# Side-chain substitutions in a minibinder against Chitinophaga DsbC

The target was the disulphide bond corrector protein DsbC from Chitinophaga, possibly a single domain of it. The site comprised a short helix and several strands and loops, faced by the N-terminal loop and two helices of a 64-residue minibinder.

Target sequence: MKKISFTLMLLLTGLFTAFGHTATPAPQPIQWRYSAQKTGNGEAILRITATLADGWHLFALNNPANSPVRMAFTFLPDPDYRMEGNVSQPEPITRFEKLFGADISYFENEVVFQQKVRLTGKTATVKGNIEFTVCGPRQCLPPETIAFSIFIK

Starting binder: EPIFDVGDDEELAREFRAMMRLSNALMDAAAALESPEERERLRRFARDLWAAFQRYVARRRDQQ

The two are predicted to dock like this:
């Protein structure tokens, strides 16, 4: 008992409590919007926009893989298109964060991610998922995965 | 300004990172389940565990 860390003891207590309770609905501090624009020569750009409530942060793509924060895009394969290159992001805020004991990169307010796509024909529907993590001043939410569908016409 | 202020409470920061990793592992385990019902049960468990931890964090911060 004395050798059990405070963290392990809290995990066990939280585990029992979590089974018995469904409490407050999770806040929704982030909204996602999608658009696409043809750029000529069989190419298009996908724009994936996140809008954050005041005081909330979306972690960027460029954090180390061993970081506890999650941020990734997945695009489903389809014969109507091919991805060209990787998702681009604007320059994130990077700051030492005591919570992580390290420099961490994130966005505030609004961010637009872009992905180049090569089309096979005139139109396509690009489907995929976003795995993301957000933190606000009083809590972090668990990583969430959402699906998207972007029509290119 | 800071993402989430833990002040000088380094033990809380370590506990927080450990709980984030546990939540990630539970969500990854849920994604690997074939049954939609079992997958959702494990996701709900992970969310409830995280919510309980967040209440503990809030109480600890308010007592500082």
């Amino acid at each position: 008992m004395k050798k059990i860390s405070f963290t392990l003891m809290l995990l066990l207590t939280g585990l029992f409590t979590a089974f018995g309770h469904t409490a407050t609905p999770a806040p929704q501090p982030i909204q996602w919007r999608y658009s696409a624009q043809k750029t000529g020569n069989g190419e298009a750009i996908l724009r994936i926009t996140a809008t954050l409530a005041d005081g909330w942060h979306l972690f960027a793509l460029n954090n180390p893989a061993n970081s506890p924060v999650r941020m990734a895009f997945t695009f489903l394969p389809d014969p109507d298109y091919r991805m060209e290159g990787n998702v681009s992001q604007p320059e994130p805020i990077t700051r030492f964060e005591k919570l992580f004991g390290a420099d961490i990169s994130y966005f505030e307010n609004e961010v637009v991610f872009q992905q180049k796509v090569r089309l096979t024909g005139k139109t396509a529907t690009v489907k995929g998922n976003i795995e993301f993590t957000v933190c606000g001043p009083r809590q972090c939410l668990p990583p969430e995965t959402i699906a998207f569908s972007i029509f290119i016409k | 300004e800071p993402i989430f202020d833990v002040g000088d409470d380094e033990e809380l920061a370590r506990e927080f990172r450990a709980m984030m990793r546990l939540s990630n592992a539970l969500m990854d385990a849920a994604a690997a389940l074939e049954s939609p019902e079992e997958r959702e049960r494990l996701r709900r468990f992970a969310r409830d565990l995280w919510a309980a931890f967040q209440r503990y964090v809030a109480r600890r911060r308010d007592q500082q």

All structures and outcomes were computed by a prediction model, and none came from an assay. Each variant was built on, and compared with, the best design so far, termed the incumbent. Substitutions always refer to the binder, and target residues are identified as such.

## 1. E1G, S23Y, N24R and Q54M

The prediction for these substitutions was essentially unchanged binding. G1 kept the backbone hydrogen bond to target R95, and Y23 rested on target P142 and P143. R24 gained a salt bridge with target E131 and hydrogen bonds to T133 and the R70 backbone, but lay near the like charge of R70. M54 lost glutamine's hydrogen bond to target C140. Gains and losses may have cancelled, and the starting design remained the incumbent.

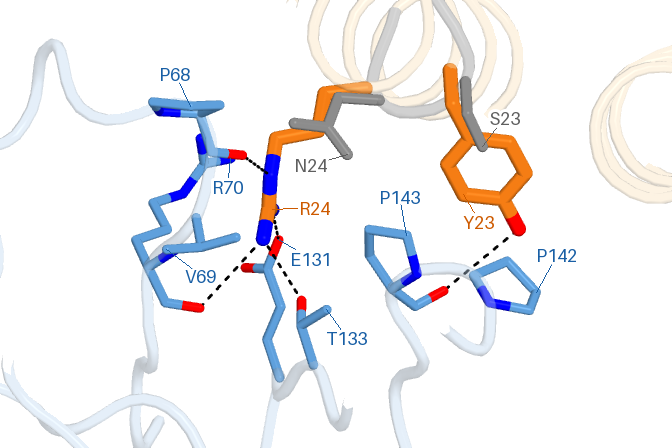
N24R and S23Y near target R70, E131, T133 and P143, with old side chains in gray, new ones in orange and target residues in blue. Throughout, dashed lines are the polar contacts of just the one model drawn; the text counts only contacts that most of the models share.

## 2. E1S, I3V, F4H and F45N

This variant was predicted to be a weaker binder. In a shifted pose, V3 lost isoleucine's packing on target H57, Y106 and C135, while H4 lost phenylalanine's packing on target L99 and P137. S1 bonded to target E97 instead of R95, and position 45 stayed outside the interface. Reduced nonpolar bulk in the loop was a plausible cause.

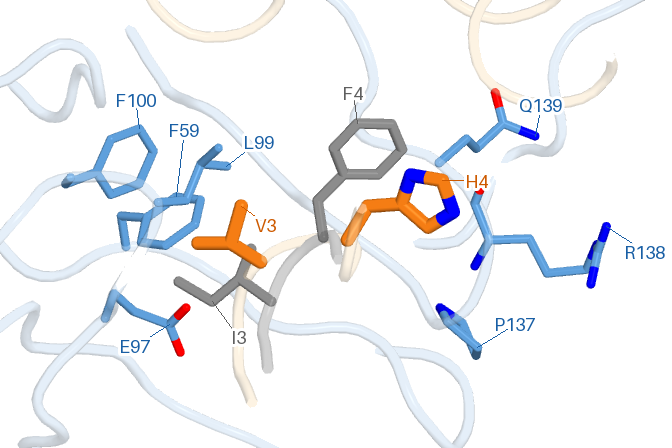
I3V and F4H with target F59, E97, L99 and R138.

## 3. F4Y and R21A

Against the incumbent, this pair lost on predicted affinity. Y4 kept the phenylalanine contacts and added target C140. A21, in helix 1, gave up arginine's hydrogen bond to the target N66 backbone and its packing on P68. That loss was the more visible explanation, although a cost from the tyrosine hydroxyl could not be excluded.

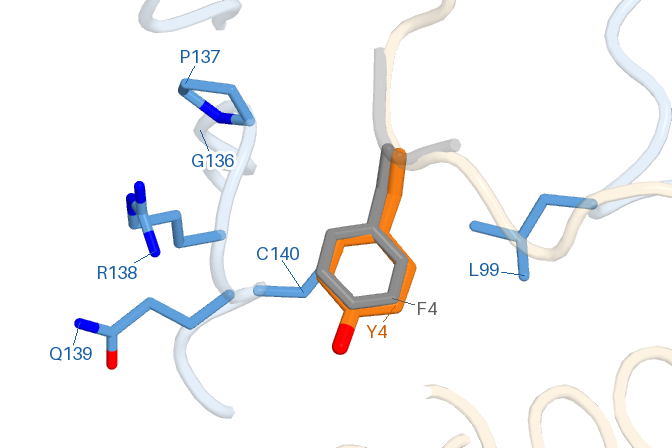
F4Y beside target L99 and P137 to C140.

## 4. G7A and A13I

The modelled complex suggested that these substitutions loosened binding. Position 7 only grazed target K98 in either form. I13 lay against target K98 rather than L99, and binder R17 lost its packing on target L99 and F100. The branched isoleucine may have disturbed the fit of helix 1 against the target helix.

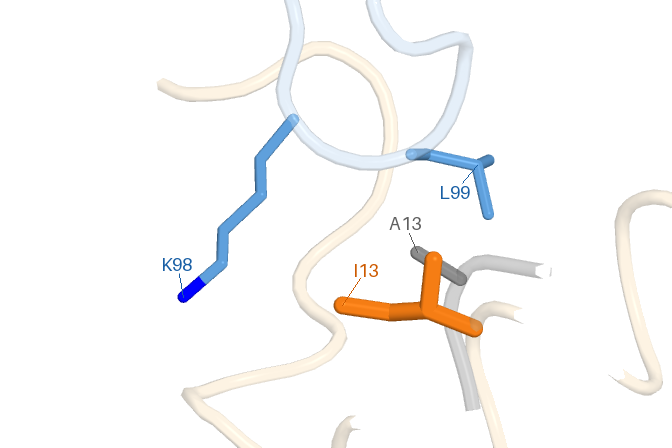
A13I beside target K98 and L99.

## 5. E15L, D28R, L49Y and Q54Y

The prediction here was reduced binding. D28R replaced a salt bridge to target R70 with neighbouring positive charges, a likely penalty, and the pose shifted. Y54 hydrogen-bonded to the backbone of target R138 and Q139 instead of C140. Positions 15 and 49 made no stable contact.

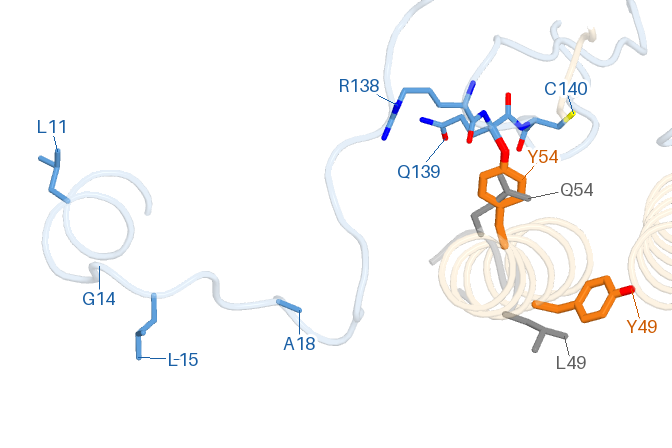
Q54Y and L49Y with target L11, L15 and R138 to C140.

## 6. E1D

E1D was predicted to bind about as well as the incumbent. The backbone hydrogen bond to target R95 persisted and another formed with target Y106, while the carboxylate lay near the like-charged target E108. A contact made through the main chain would be expected to tolerate such an exchange.

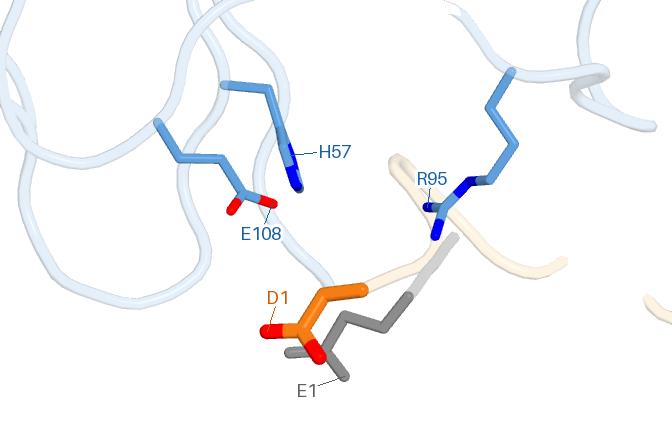
E1D with target H57, R95 and E108.

## 7. E11R, R21A, D28Y and F45Y

This variant lost heavily on predicted affinity. A21 again gave up target N66 and P68, while Y28 forfeited the salt bridge to target R70 and merely brushed A65. Positions 11 and 45 remained out of contact. Removing both polar anchors from helix 1 probably contributed.

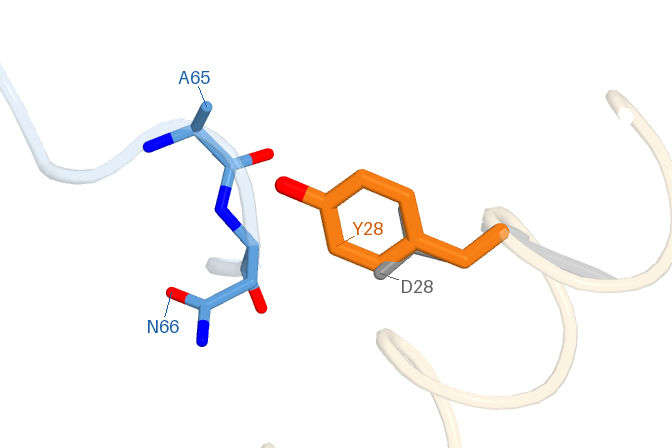
D28Y near target A65 and N66, with the old binder laid onto the new pose.

## 8. N24Y

Modelling indicated that N24Y tightened binding. Asparagine in helix 1 had touched target R70 and bonded to the P68 backbone. Tyrosine packed against target V69, R70 and P143, and hydrogen-bonded to T133 and the R70 backbone. It thus appeared to combine broad packing with polar anchoring, as R24 had, but without placing a positive charge beside target R70. This variant became the incumbent.

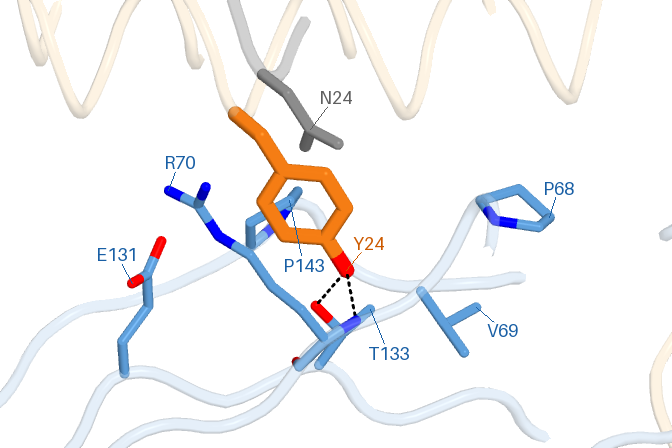
N24Y with target V69, R70, T133 and P143.

## 9. E1N, S23V, R47F and Q54L

Binding was predicted to fall sharply with this set. The pose shifted: V23 moved from target P143 to P68, and F47 reached target R70, whereas arginine had lain loosely by P142. L54 packed on target C140, and the backbone bond at position 1 switched from target H57 to R95. The salt bridge from binder D8 to target K98 disappeared. No single substitution could be blamed.

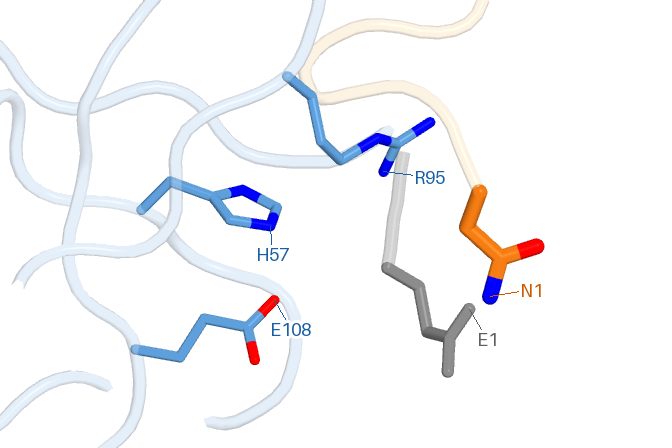
E1N with target H57, R95 and E108.

## 10. F4V and W50A

This pair was predicted to give a much weaker binder. V4 lost the contacts with target G136 to Q139. A50, in helix 2, kept target P142 but lost tryptophan's packing on C140 and L141 and its hydrogen bond to the C140 backbone. Shrinking both aromatics probably loosened the hold on this target loop, and the pose shifted.

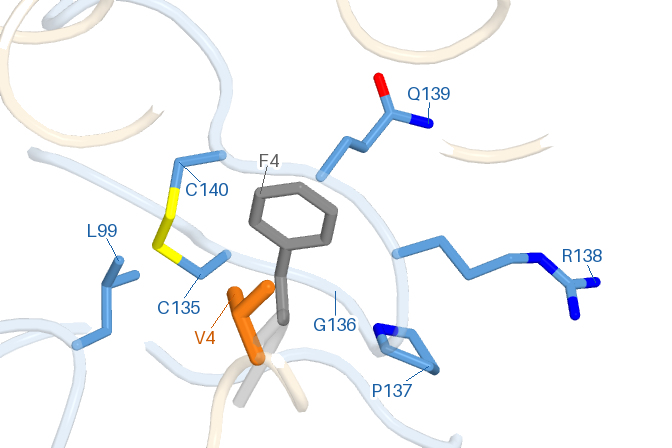
F4V with target L99 and C135 to C140.

## 11. A13H and W50H

Against the incumbent, this variant won on predicted affinity. H13 packed on target K98 and L99, which alanine had scarcely reached. H50 retained the hydrogen bond to the target C140 backbone and the packing on L141 and P142, suggesting that a smaller ring with an NH donor sufficed. Binder R47 also settled on target P142. Their separate contributions were unresolved, and both substitutions were carried forward.

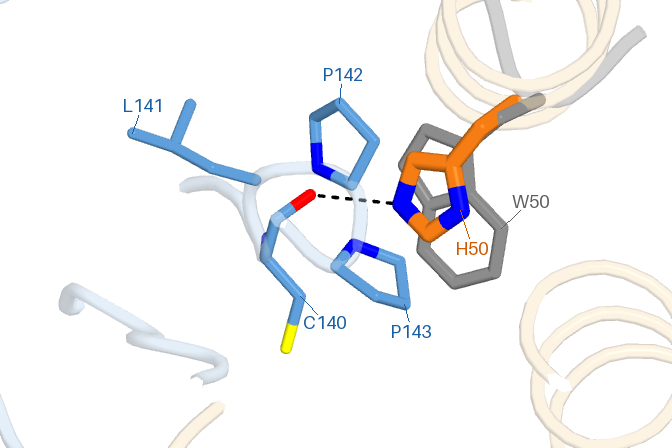
W50H against target C140 to P143.

## 12. E15Q

The model suggested that E15Q left binding essentially unchanged. Glutamate had made no stable contact, and glutamine touched only target T7, in the N-terminal segment outside the main site.

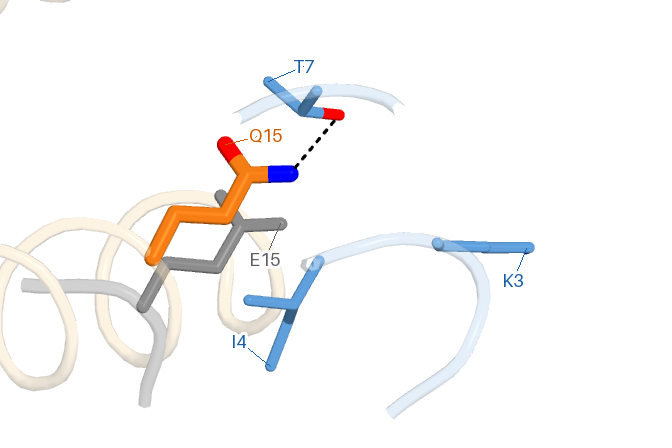
E15Q near target K3, I4 and T7.

## 13. F4L and S23V

The prediction for this pair was again level binding. L4 kept target L99, R138 and Q139 but lost P137 and C140, while V23 packed on target P143 as serine had. A large aliphatic residue therefore seemed tolerable at position 4 in this context. Neither substitution was retained.

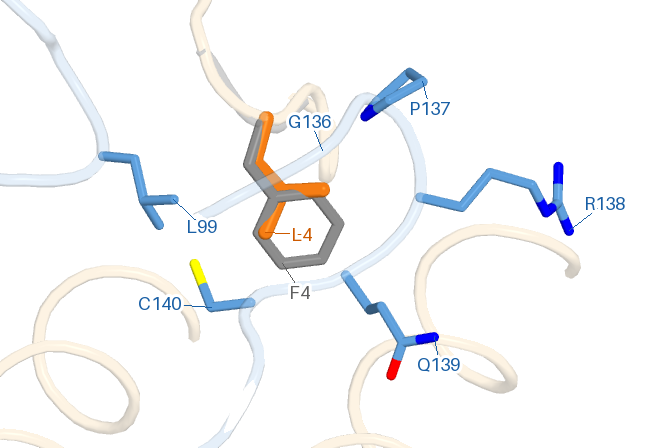
F4L with target L99 and G136 to C140.

## 14. E1K, S23V, A51L and R61I

This variant was predicted to be a stronger binder. L51 added nonpolar packing on target P142, which alanine had not reached, and I61 removed a positive charge near target R138. K1 and V23 kept their predecessors' contacts with target R95 and P143, respectively. Better packing and less repulsion were both plausible causes. All four substitutions entered the incumbent.

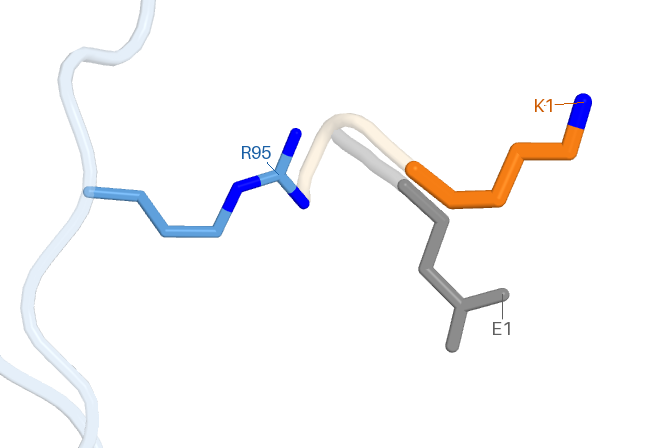
E1K beside target R95.

## 15. F4E

F4E lost by a wide margin on predicted affinity. Phenylalanine's packing on target L99 and P137 to Q139 gave way to a backbone hydrogen bond with P137, and binder I3 lost its backbone bond to target E97. Made alone, this substitution argued that position 4 needed nonpolar bulk, for which a carboxylate was a poor replacement.

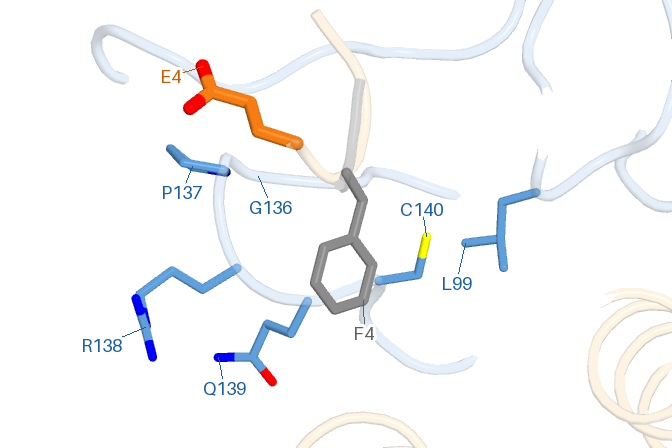
F4E with target L99 and G136 to C140.

## 16. F4L, R17L, M27E and D28N

The modelled complex pointed to much looser binding. L4 preserved the phenylalanine contacts, but L17 touched only target F100, losing arginine's wider packing and its hydrogen bonds to the K98 and L99 backbone. E27 abandoned methionine's packing on target E131, P143 and E144, and N28 reduced the salt bridge with target R70 to a hydrogen bond. Since leucine had been tolerated at position 4, the helix 1 changes were the likelier cause.

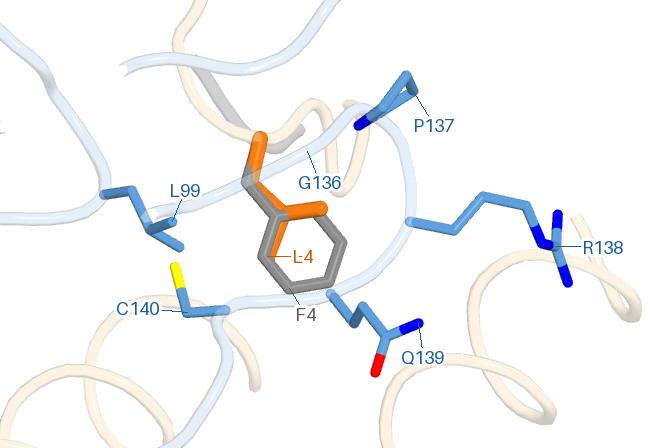
F4L beside target L99, P137, R138 and Q139.

## 17. Y24F and M27F

A large drop in binding was predicted for this pair. F24 still packed on target V69, R70 and P143 but made neither of tyrosine's hydrogen bonds. F27 kept target P143 and lost E131 and E144. The result was consistent with a role for the tyrosine hydroxyl, although M27F could have contributed.

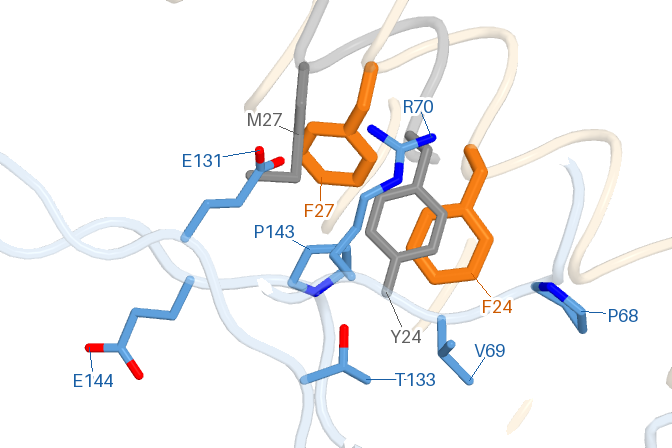
Y24F and M27F with target R70, E131, T133 and P143.

## 18. Y24W

Y24W was predicted to make a weaker binder. Tryptophan reached target E131 and F132 and bonded to the P68 backbone, but lost the hydrogen bonds to T133 and the R70 backbone. Binder R21 also lost its bond to target N66. Extra ring surface apparently did not replace tyrosine's polar fit.

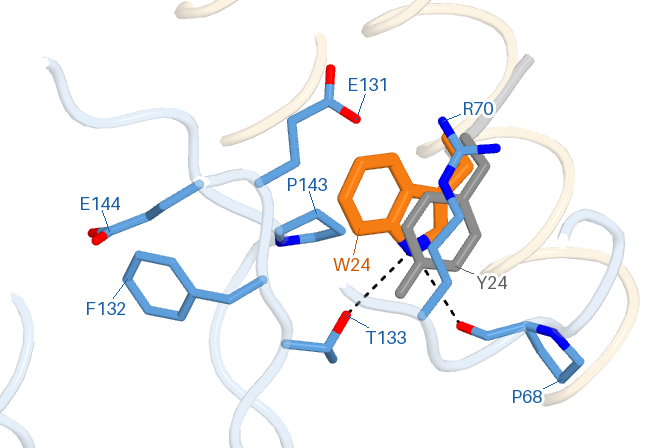
Y24W with target P68, R70, E131, F132 and T133.

## 19. R55A

R55A tied with the incumbent on predicted affinity. Neither side chain at this helix 2 position made a stable target contact, and the incumbent was retained.

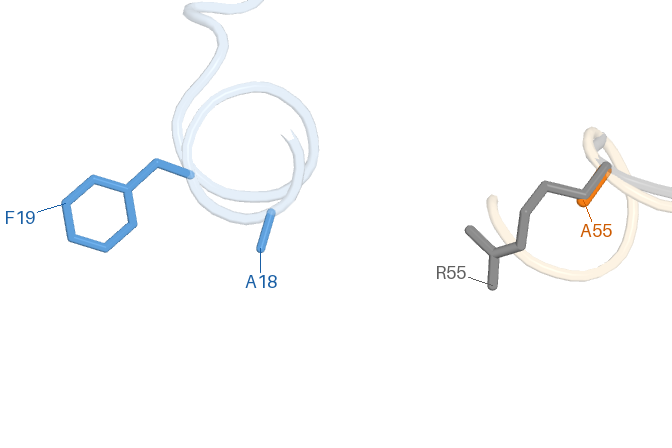
R55A with target A18 and F19.

## The final design and what the target favoured

The best design was variant 14, which carried E1K, A13H, S23V, N24Y, W50H, A51L and R61I. It was predicted to bind far better than the starting design, with a confidently modelled interface.

Final binder: KPIFDVGDDEELHREFRAMMRLVYALMDAAAALESPEERERLRRFARDLHLAFQRYVARRIDQQ

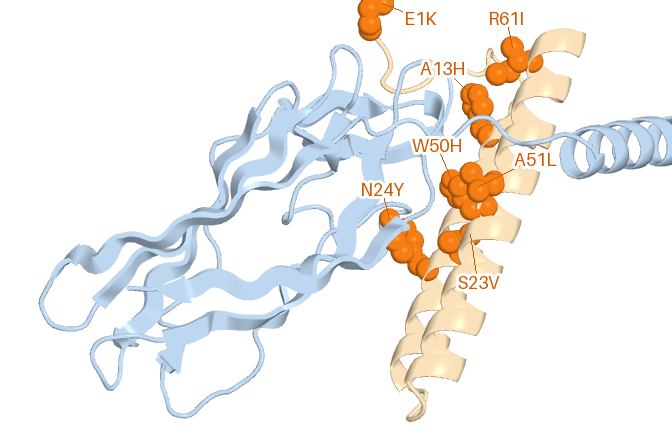
The final complex, with the target in pale blue, the binder in pale orange and side chains differing from the start as orange spheres.

The predictions favoured large nonpolar residues in the binder's N-terminal loop: isoleucine at position 3 against target H57, Y106 and C135, and phenylalanine, or possibly leucine, at position 4 against target L99 and P137 to Q139. In helix 1, the clearest preference was tyrosine at position 24, packing between target R70 and P143 and bonding to T133.

Other preferences rested on combined substitutions and were less certain. Helix 1 did best with H13 against target K98 and L99, arginines at 17 and 21 bonding to the target backbone, methionine at 27 beside target P143, and aspartate at 28 opposite target R70. Helix 2 was best served by a hydrogen-bonding ring at 50 beside target C140, leucine at 51 on target P142, and an uncharged residue at 61. Positions 1, 15 and 55 appeared tolerant.

The predictions argued against glutamate at position 4 and tryptophan at 24. More tentatively, they disfavoured shrinking positions 4 and 50 to valine and alanine, removing the tyrosine hydroxyl at 24, and giving up R17, R21 or the negative charge at 28.